The surface covered by the binder is mostly helical: a hydrophobic patch lies beside a cluster of positively charged side chains, with polar loop residues at one edge. It belongs to the ferritin-like protein from Malacoplasma. All structures and binding outcomes described here were computed; none was measured.

Target sequence: MWNKDEKIVELLNTHYNLELAAANMYIHYSSVANKLGYTYTSEFLKGMADDKIEAHLSRIYDYFTDLDLEIKVNQNSIPRSYDSKTVHDIFKEMLNYELYLRKHIHHIADYALSIKDYETFEFIQWFIRDAIKDVGDIDDVLTYVDTPNSSMLTIETSIRRKTKEYNKQ
Starting binder sequence: GRRRRRRRRRRFSEEDLEELLEEIEDAIKVLQKFGVSNSEIQKQVNEALEFFFGDEDDDDFEEFYKKVQKILDKNDRKKKRKR

On the target, Y40, M152 and L153 supplied much of the hydrophobic surface, R160, R161, K164 and K168 the positive charge, and N149 and S151 polar loop contacts. The binder met them with two helices. Each mutant was compared with the parent sequence, meaning the best design so far, and replaced it only if predicted to be better.

The first mutant carried E19Q and E47L. On the binder's first helix, E19 only grazed target R161 and K164; on its second, E47 hydrogen-bonded with S151 and T154. The mutant was predicted to bind worse, so the parent sequence stayed. No reliable pose showed the new contacts, but L47 cannot form the hydrogen bonds E47 made, which may have contributed.

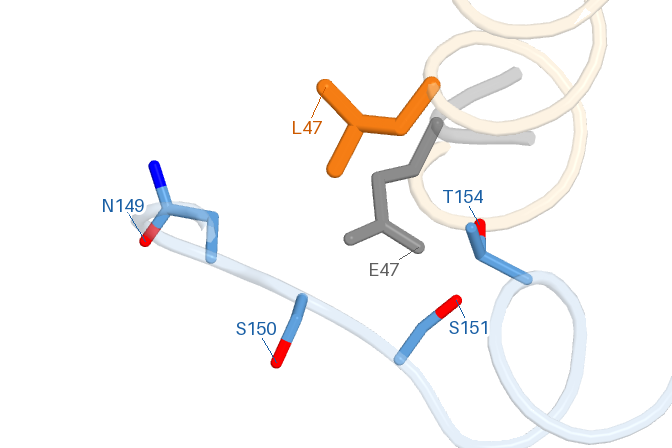
Close-up of E47L, with the old side chain gray, the new one orange, and target residues N149, S150, S151 and T154 blue. These views use one predicted model apiece and draw its polar contacts as dashes; some don't hold up in repeat predictions, and the text doesn't count them.

Next came D26N+A27R, both on the first helix. D26 formed a salt bridge with target R160, while A27 lightly touched L153 and T157. Computed binding went down, and the parent sequence was kept. The new contacts could not be read with confidence. Both replacements made the binder more positive near R160, a plausible source of repulsion.

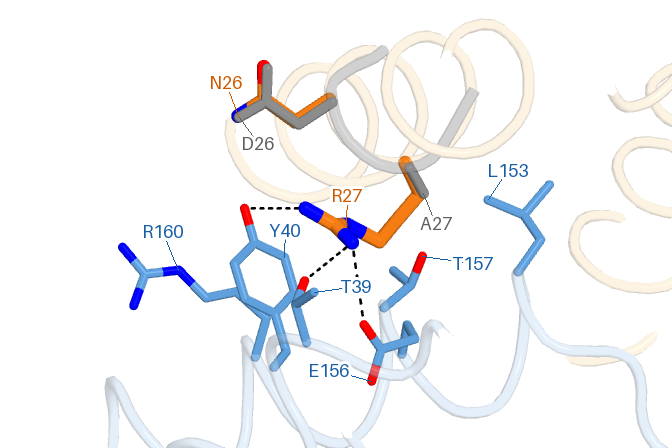
Close-up of A27R and D26N near target residues T39, Y40, L153, E156, T157 and R160.

F12W+I24F followed. F12, in the loop before the first helix, made slight contact with target R161; I24, on that helix, lay against L153. This mutant outperformed the parent sequence in silico and took its place. W12 still only brushed R161, while F24 touched both L153 and T157, perhaps because its side chain is larger.

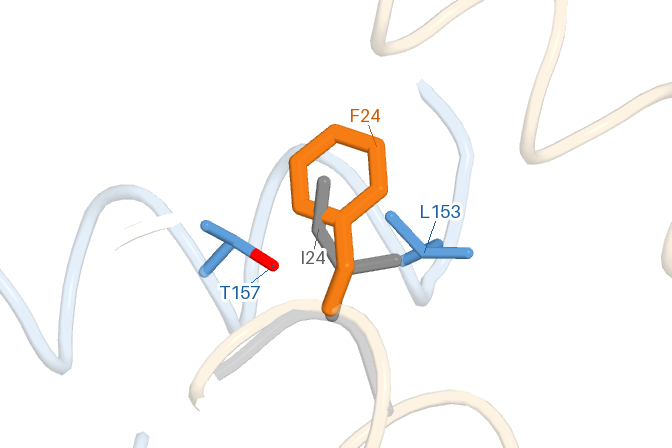
Close-up of I24F beside target residues L153 and T157.

The next mutant combined A27V and L31M on the first helix. A27 rested on target L153, and L31 on M152 and L153. The pair was predicted to bind better and was carried forward. V27 now also reached Y40 and E156, while M31 kept its predecessor's contacts. The extra hydrophobic bulk of V27 may have helped, though the two replacements were not tested apart.

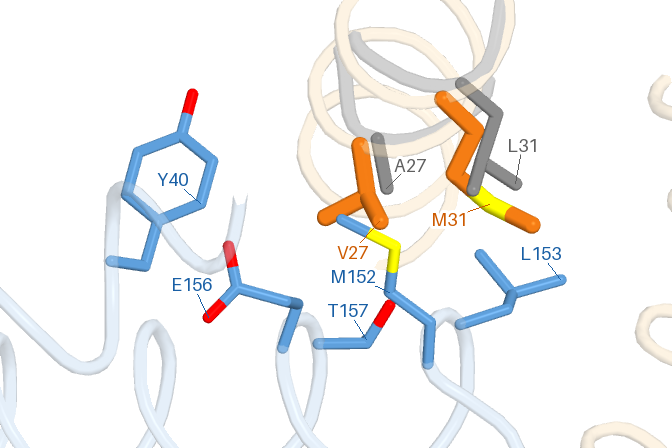
Close-up of A27V and L31M with target residues Y40, M152, L153, E156 and T157.

E22T+D26L+V27Q+F51M was then tried. E22 skimmed target R160, D26 formed a salt bridge with it, V27 touched Y40, L153 and E156, and F51, on the second helix, lay against Y144 and T154. The mutant was predicted to bind far worse and was dropped. Its contacts were too uncertain to read; losing the negative charge of D26 opposite R160 is one likely factor among several.

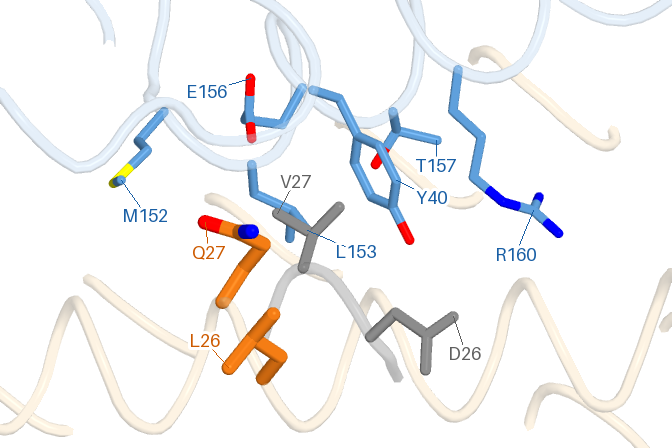
Close-up of V27Q and D26L near target residues Y40, M152, L153, E156, T157 and R160.

Another mutant joined E19Q, V27H and F52N. In the parent sequence, E19 now formed a salt bridge with target K164, V27 held its place against Y40, L153 and E156, and F52, on the second helix, covered T157, S158 and R161. Computed binding went down sharply, so the parent sequence remained. No dependable pose emerged. N52 is smaller and more polar than F52 and probably could not cover the same surface.

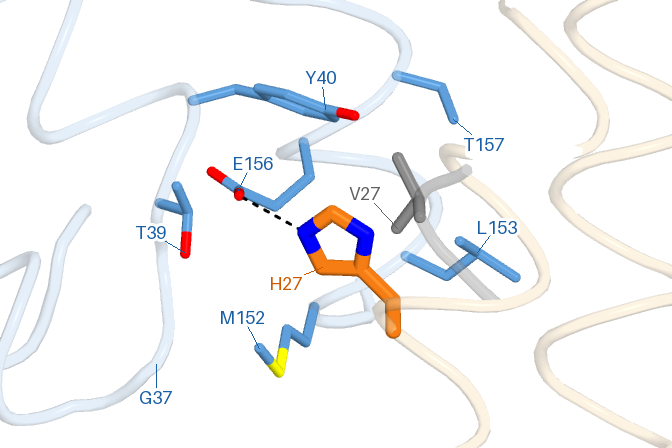
Close-up of V27H with target residues G37, T39, Y40, M152, L153, E156 and T157.

Q44V+F52Y changed two second-helix positions. Q44 touched target S151 and L153 and hydrogen-bonded to the backbone of M152 and L153; F52 lay over T157, S158 and R161. The mutant underperformed in silico and was not kept. The binder shifted, neither new side chain held a steady contact, and the D26 salt bridge with R160 was lost. V44 cannot make the side-chain hydrogen bonds of Q44, which may have loosened this edge.

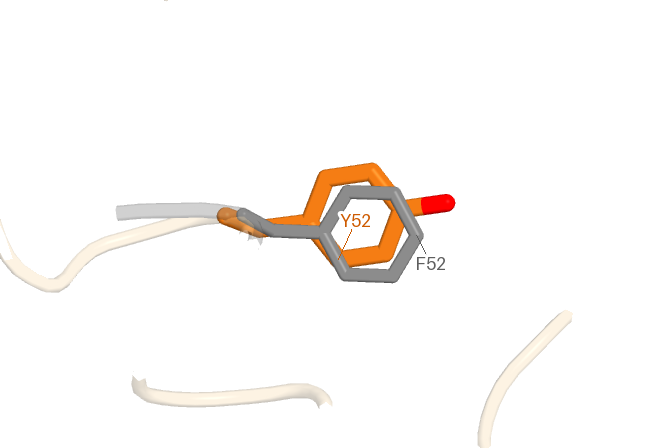
Close-up of F52Y, with the old binder laid onto the new pose and no target residue close enough to be drawn.

The following mutant held E23K, V27A, Q44S and F51V. E23, on the first helix, contacted target R160 and formed salt bridges with R161 and K164. V27 touched Y40, L153 and E156, Q44 bonded to the backbone of M152 and L153, and F51 met Y144 and T154. These replacements were expected to hurt badly, and the parent sequence stayed. The new interface could not be trusted in detail, but K23 would put a positive charge among positive target residues, inviting repulsion.

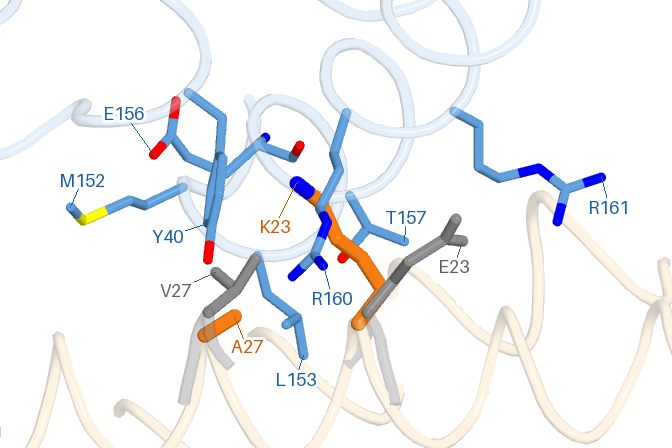
Close-up of E23K and V27A, laid onto the earlier design's pose, with target residues Y40, M152, L153, E156, T157, R160 and R161.

A smaller set, V27A+E47I, came next. V27 was still in contact with target Y40, L153 and E156, while E47 now made only faint contact with S151 and T154. The prediction was far worse binding, and the mutant was set aside. Its contacts remained unclear. The smaller A27 may have filled the hydrophobic site poorly, though I47 could share the blame.

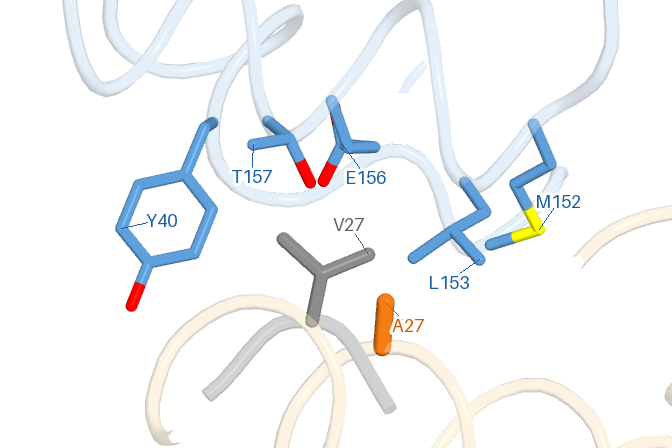
Close-up of V27A near target residues Y40, M152, L153, E156 and T157.

D16Q, D26E, V27Y and Q44S were then combined. D16, on the first helix, grazed target R161; D26 paired with R160; V27 met Y40, L153 and E156; and Q44 touched S151 and L153 while bonding to the backbone of M152 and L153. In silico the mutant fell far below the parent sequence, which was retained. There was no firm pose to interpret. Y27 is much larger than V27 and may not have fitted.

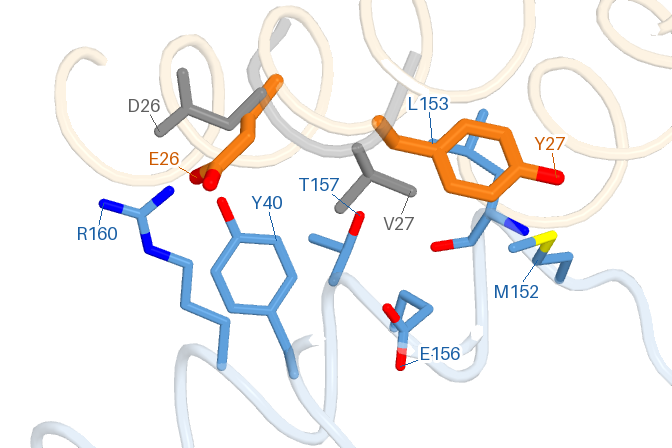
Close-up of V27Y and D26E, laid onto the earlier design's pose, with target residues Y40, M152, L153, E156, T157 and R160.

W12Y+V27Q was the next pair. W12 lay against target R161, and V27 against Y40, L153 and E156. Computed binding dropped steeply, leaving the parent sequence in place. The model did not settle on contacts for either new residue. Polar Q27 probably suited the hydrophobic surface of L153 less well than V27, but W12Y was not isolated.

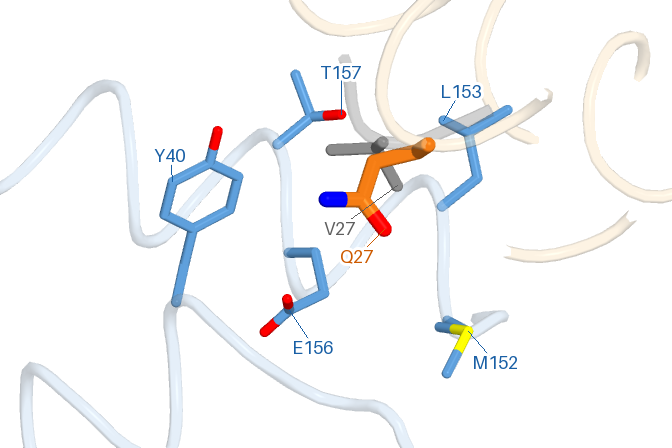
Close-up of V27Q with target residues Y40, M152, L153, E156 and T157.

Then came E23T+D26E+V45A. E23 touched target R160 and formed salt bridges with R161 and K164, D26 paired with R160, and V45, on the second helix, rested on L153. The mutant was predicted to bind better and became the parent sequence. T23 contacted T157, R160 and R161 and hydrogen-bonded to K164; E26 formed salt bridges with R160 and K164; A45 barely met L153. E26's longer side chain may have let it reach K164. Some contacts made by F51 and F52 were lost, so the gain was not uniform.

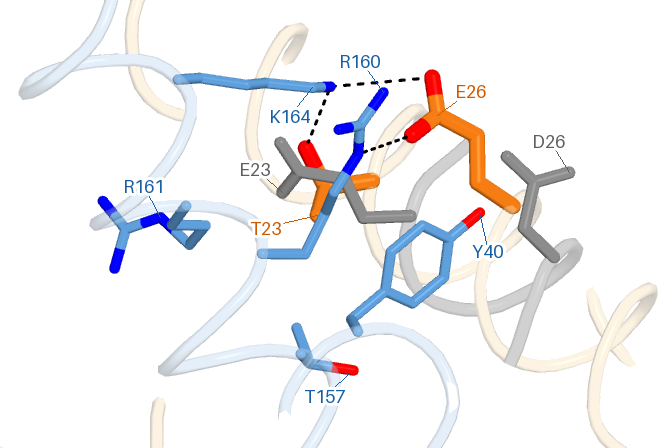
Close-up of E23T and D26E near target residues Y40, T157, R160, R161 and K164.

V30W+E47Y tested one position on each helix. V30 touched target T39 and Y40, and E47 touched N149. Computed binding was about the same, so the parent sequence was kept. W30 added a hydrogen bond to Y40, and Y47 stayed against N149. Since the main contacts at both positions persisted, a near-neutral result is unsurprising.

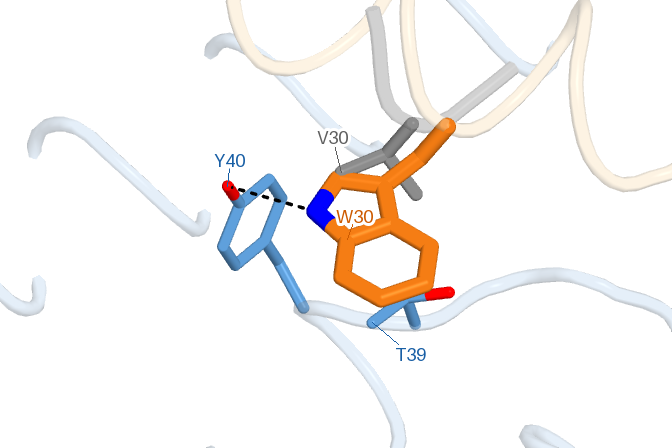
Close-up of V30W with target residues T39 and Y40.

The next set was F24V, E26D, F34H and A48V. F24 lay against target T157, E26 paired with R160 and K164, F34, near the end of the first helix, covered L36 and G37, and A48, on the second, touched L153. The mutant was predicted to bind worse and was rejected. V24 kept T157, H34 kept only G37, V48 added T154, and D26 lost its salt bridge with K164. The binder also shifted. The shorter D26 may explain the lost charge pairing, but not necessarily the whole decline.

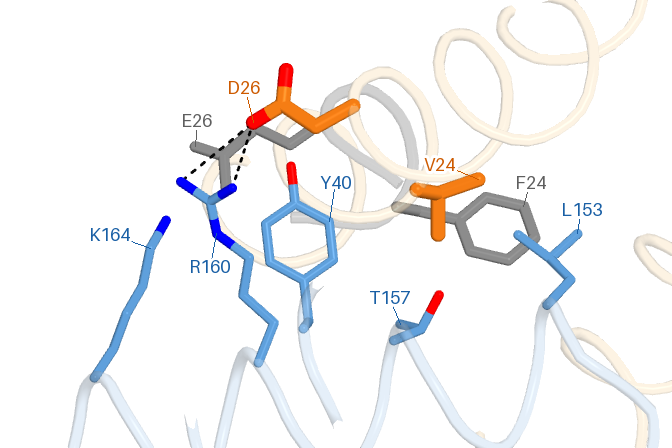
Close-up of E26D and F24V near target residues Y40, L153, T157, R160 and K164.

R4M, F24V, F34R and E47D were grouped next. R4, in the leading loop, had no steady target contact; F24 touched T157, F34 covered L36 and G37, and E47 met N149. This mutant outperformed in silico and became the parent sequence. V24 and D47 kept their contacts, and M4 still had none. Binder R34 stayed against G37 and hydrogen-bonded with target N34 and T39. Its long, polar side chain probably suited that site, although the group was not separated.

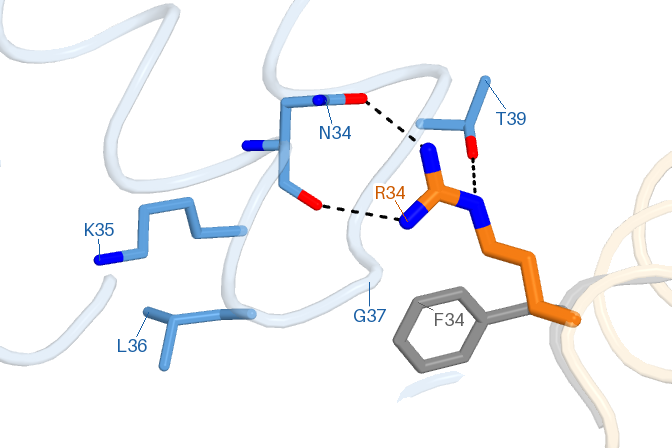
Close-up of F34R with target residues N34, K35, L36, G37 and T39.

Another mutant contained R2V, T23Q, V27G and D47L. R2, in the leading loop, had no steady contact; T23 touched target T157, R160 and R161 and hydrogen-bonded to K164; V27 met Y40, L153, E156 and T157; and D47 met N149. It was predicted to bind far worse and was discarded. V2 grazed D139 and T143, L47 added S151, and Q23 lost T157 and K164. G27 only brushed L153, probably because it has no side chain to fill the site.

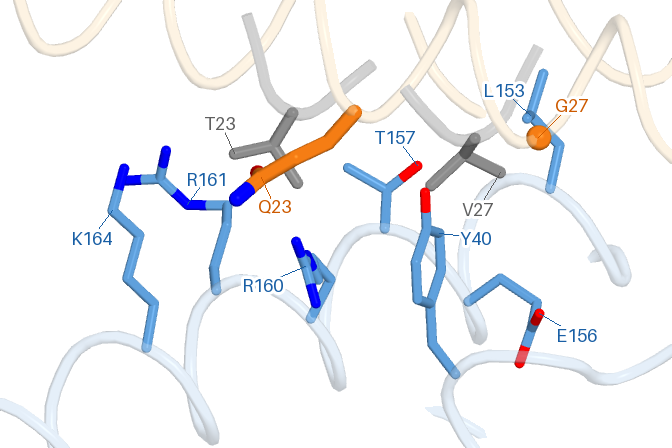
Close-up of T23Q and V27G near target residues Y40, L153, E156, T157, R160, R161 and K164.

The overall best was therefore the parent sequence that entered this comparison, the one formed by R4M+F24V+F34R+E47D. It was predicted to bind far better than the starting design.

Final binder sequence: GRRMRRRRRRRWSEEDLEELLETVEEVIKVMQKRGVSNSEIQKQANDALEFFFGDEDDDDFEEFYKKVQKILDKNDRKKKRKR

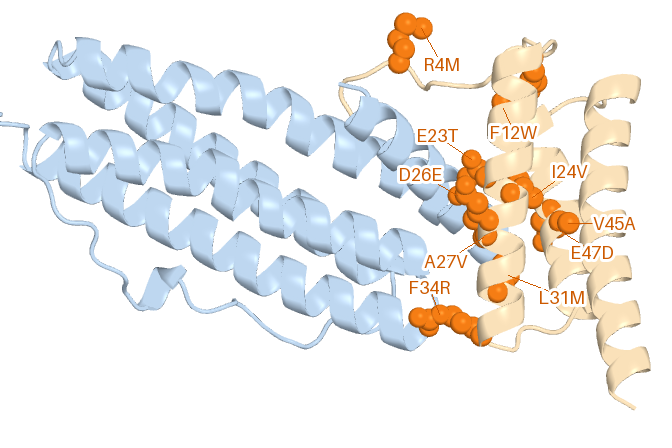
The whole final complex, with the target pale blue, the binder pale orange, and side chains that differ from the start shown as orange spheres.

The predictions favor a binder that matches each part of this surface. Position 27 sits against target Y40 and L153, where a mid-sized hydrophobic V is favored: mutants replacing it with A, G, Q, H or Y all fared far worse, though always alongside other changes. M31 complements it on M152 and L153.

Toward R160, R161 and K164, negative charge at position 26 is favored, with E reaching both R160 and K164. Position 23 need not be charged, since T served well, but K is best avoided there. E19, which pairs with K168 in the final model, also looks worth keeping.

On the second helix, the predictions favor Q44 for its hydrogen bonds to the target backbone, and F at positions 51 and 52 for aromatic bulk. Position 47 seems to suit D near N149; mutants with L or I there did worse, while Y was roughly neutral. Near target N34, G37 and T39, R34 is favored over H or F, and position 24 accepts V. Because most replacements were tested in groups, these are preferences to test, not proven rules.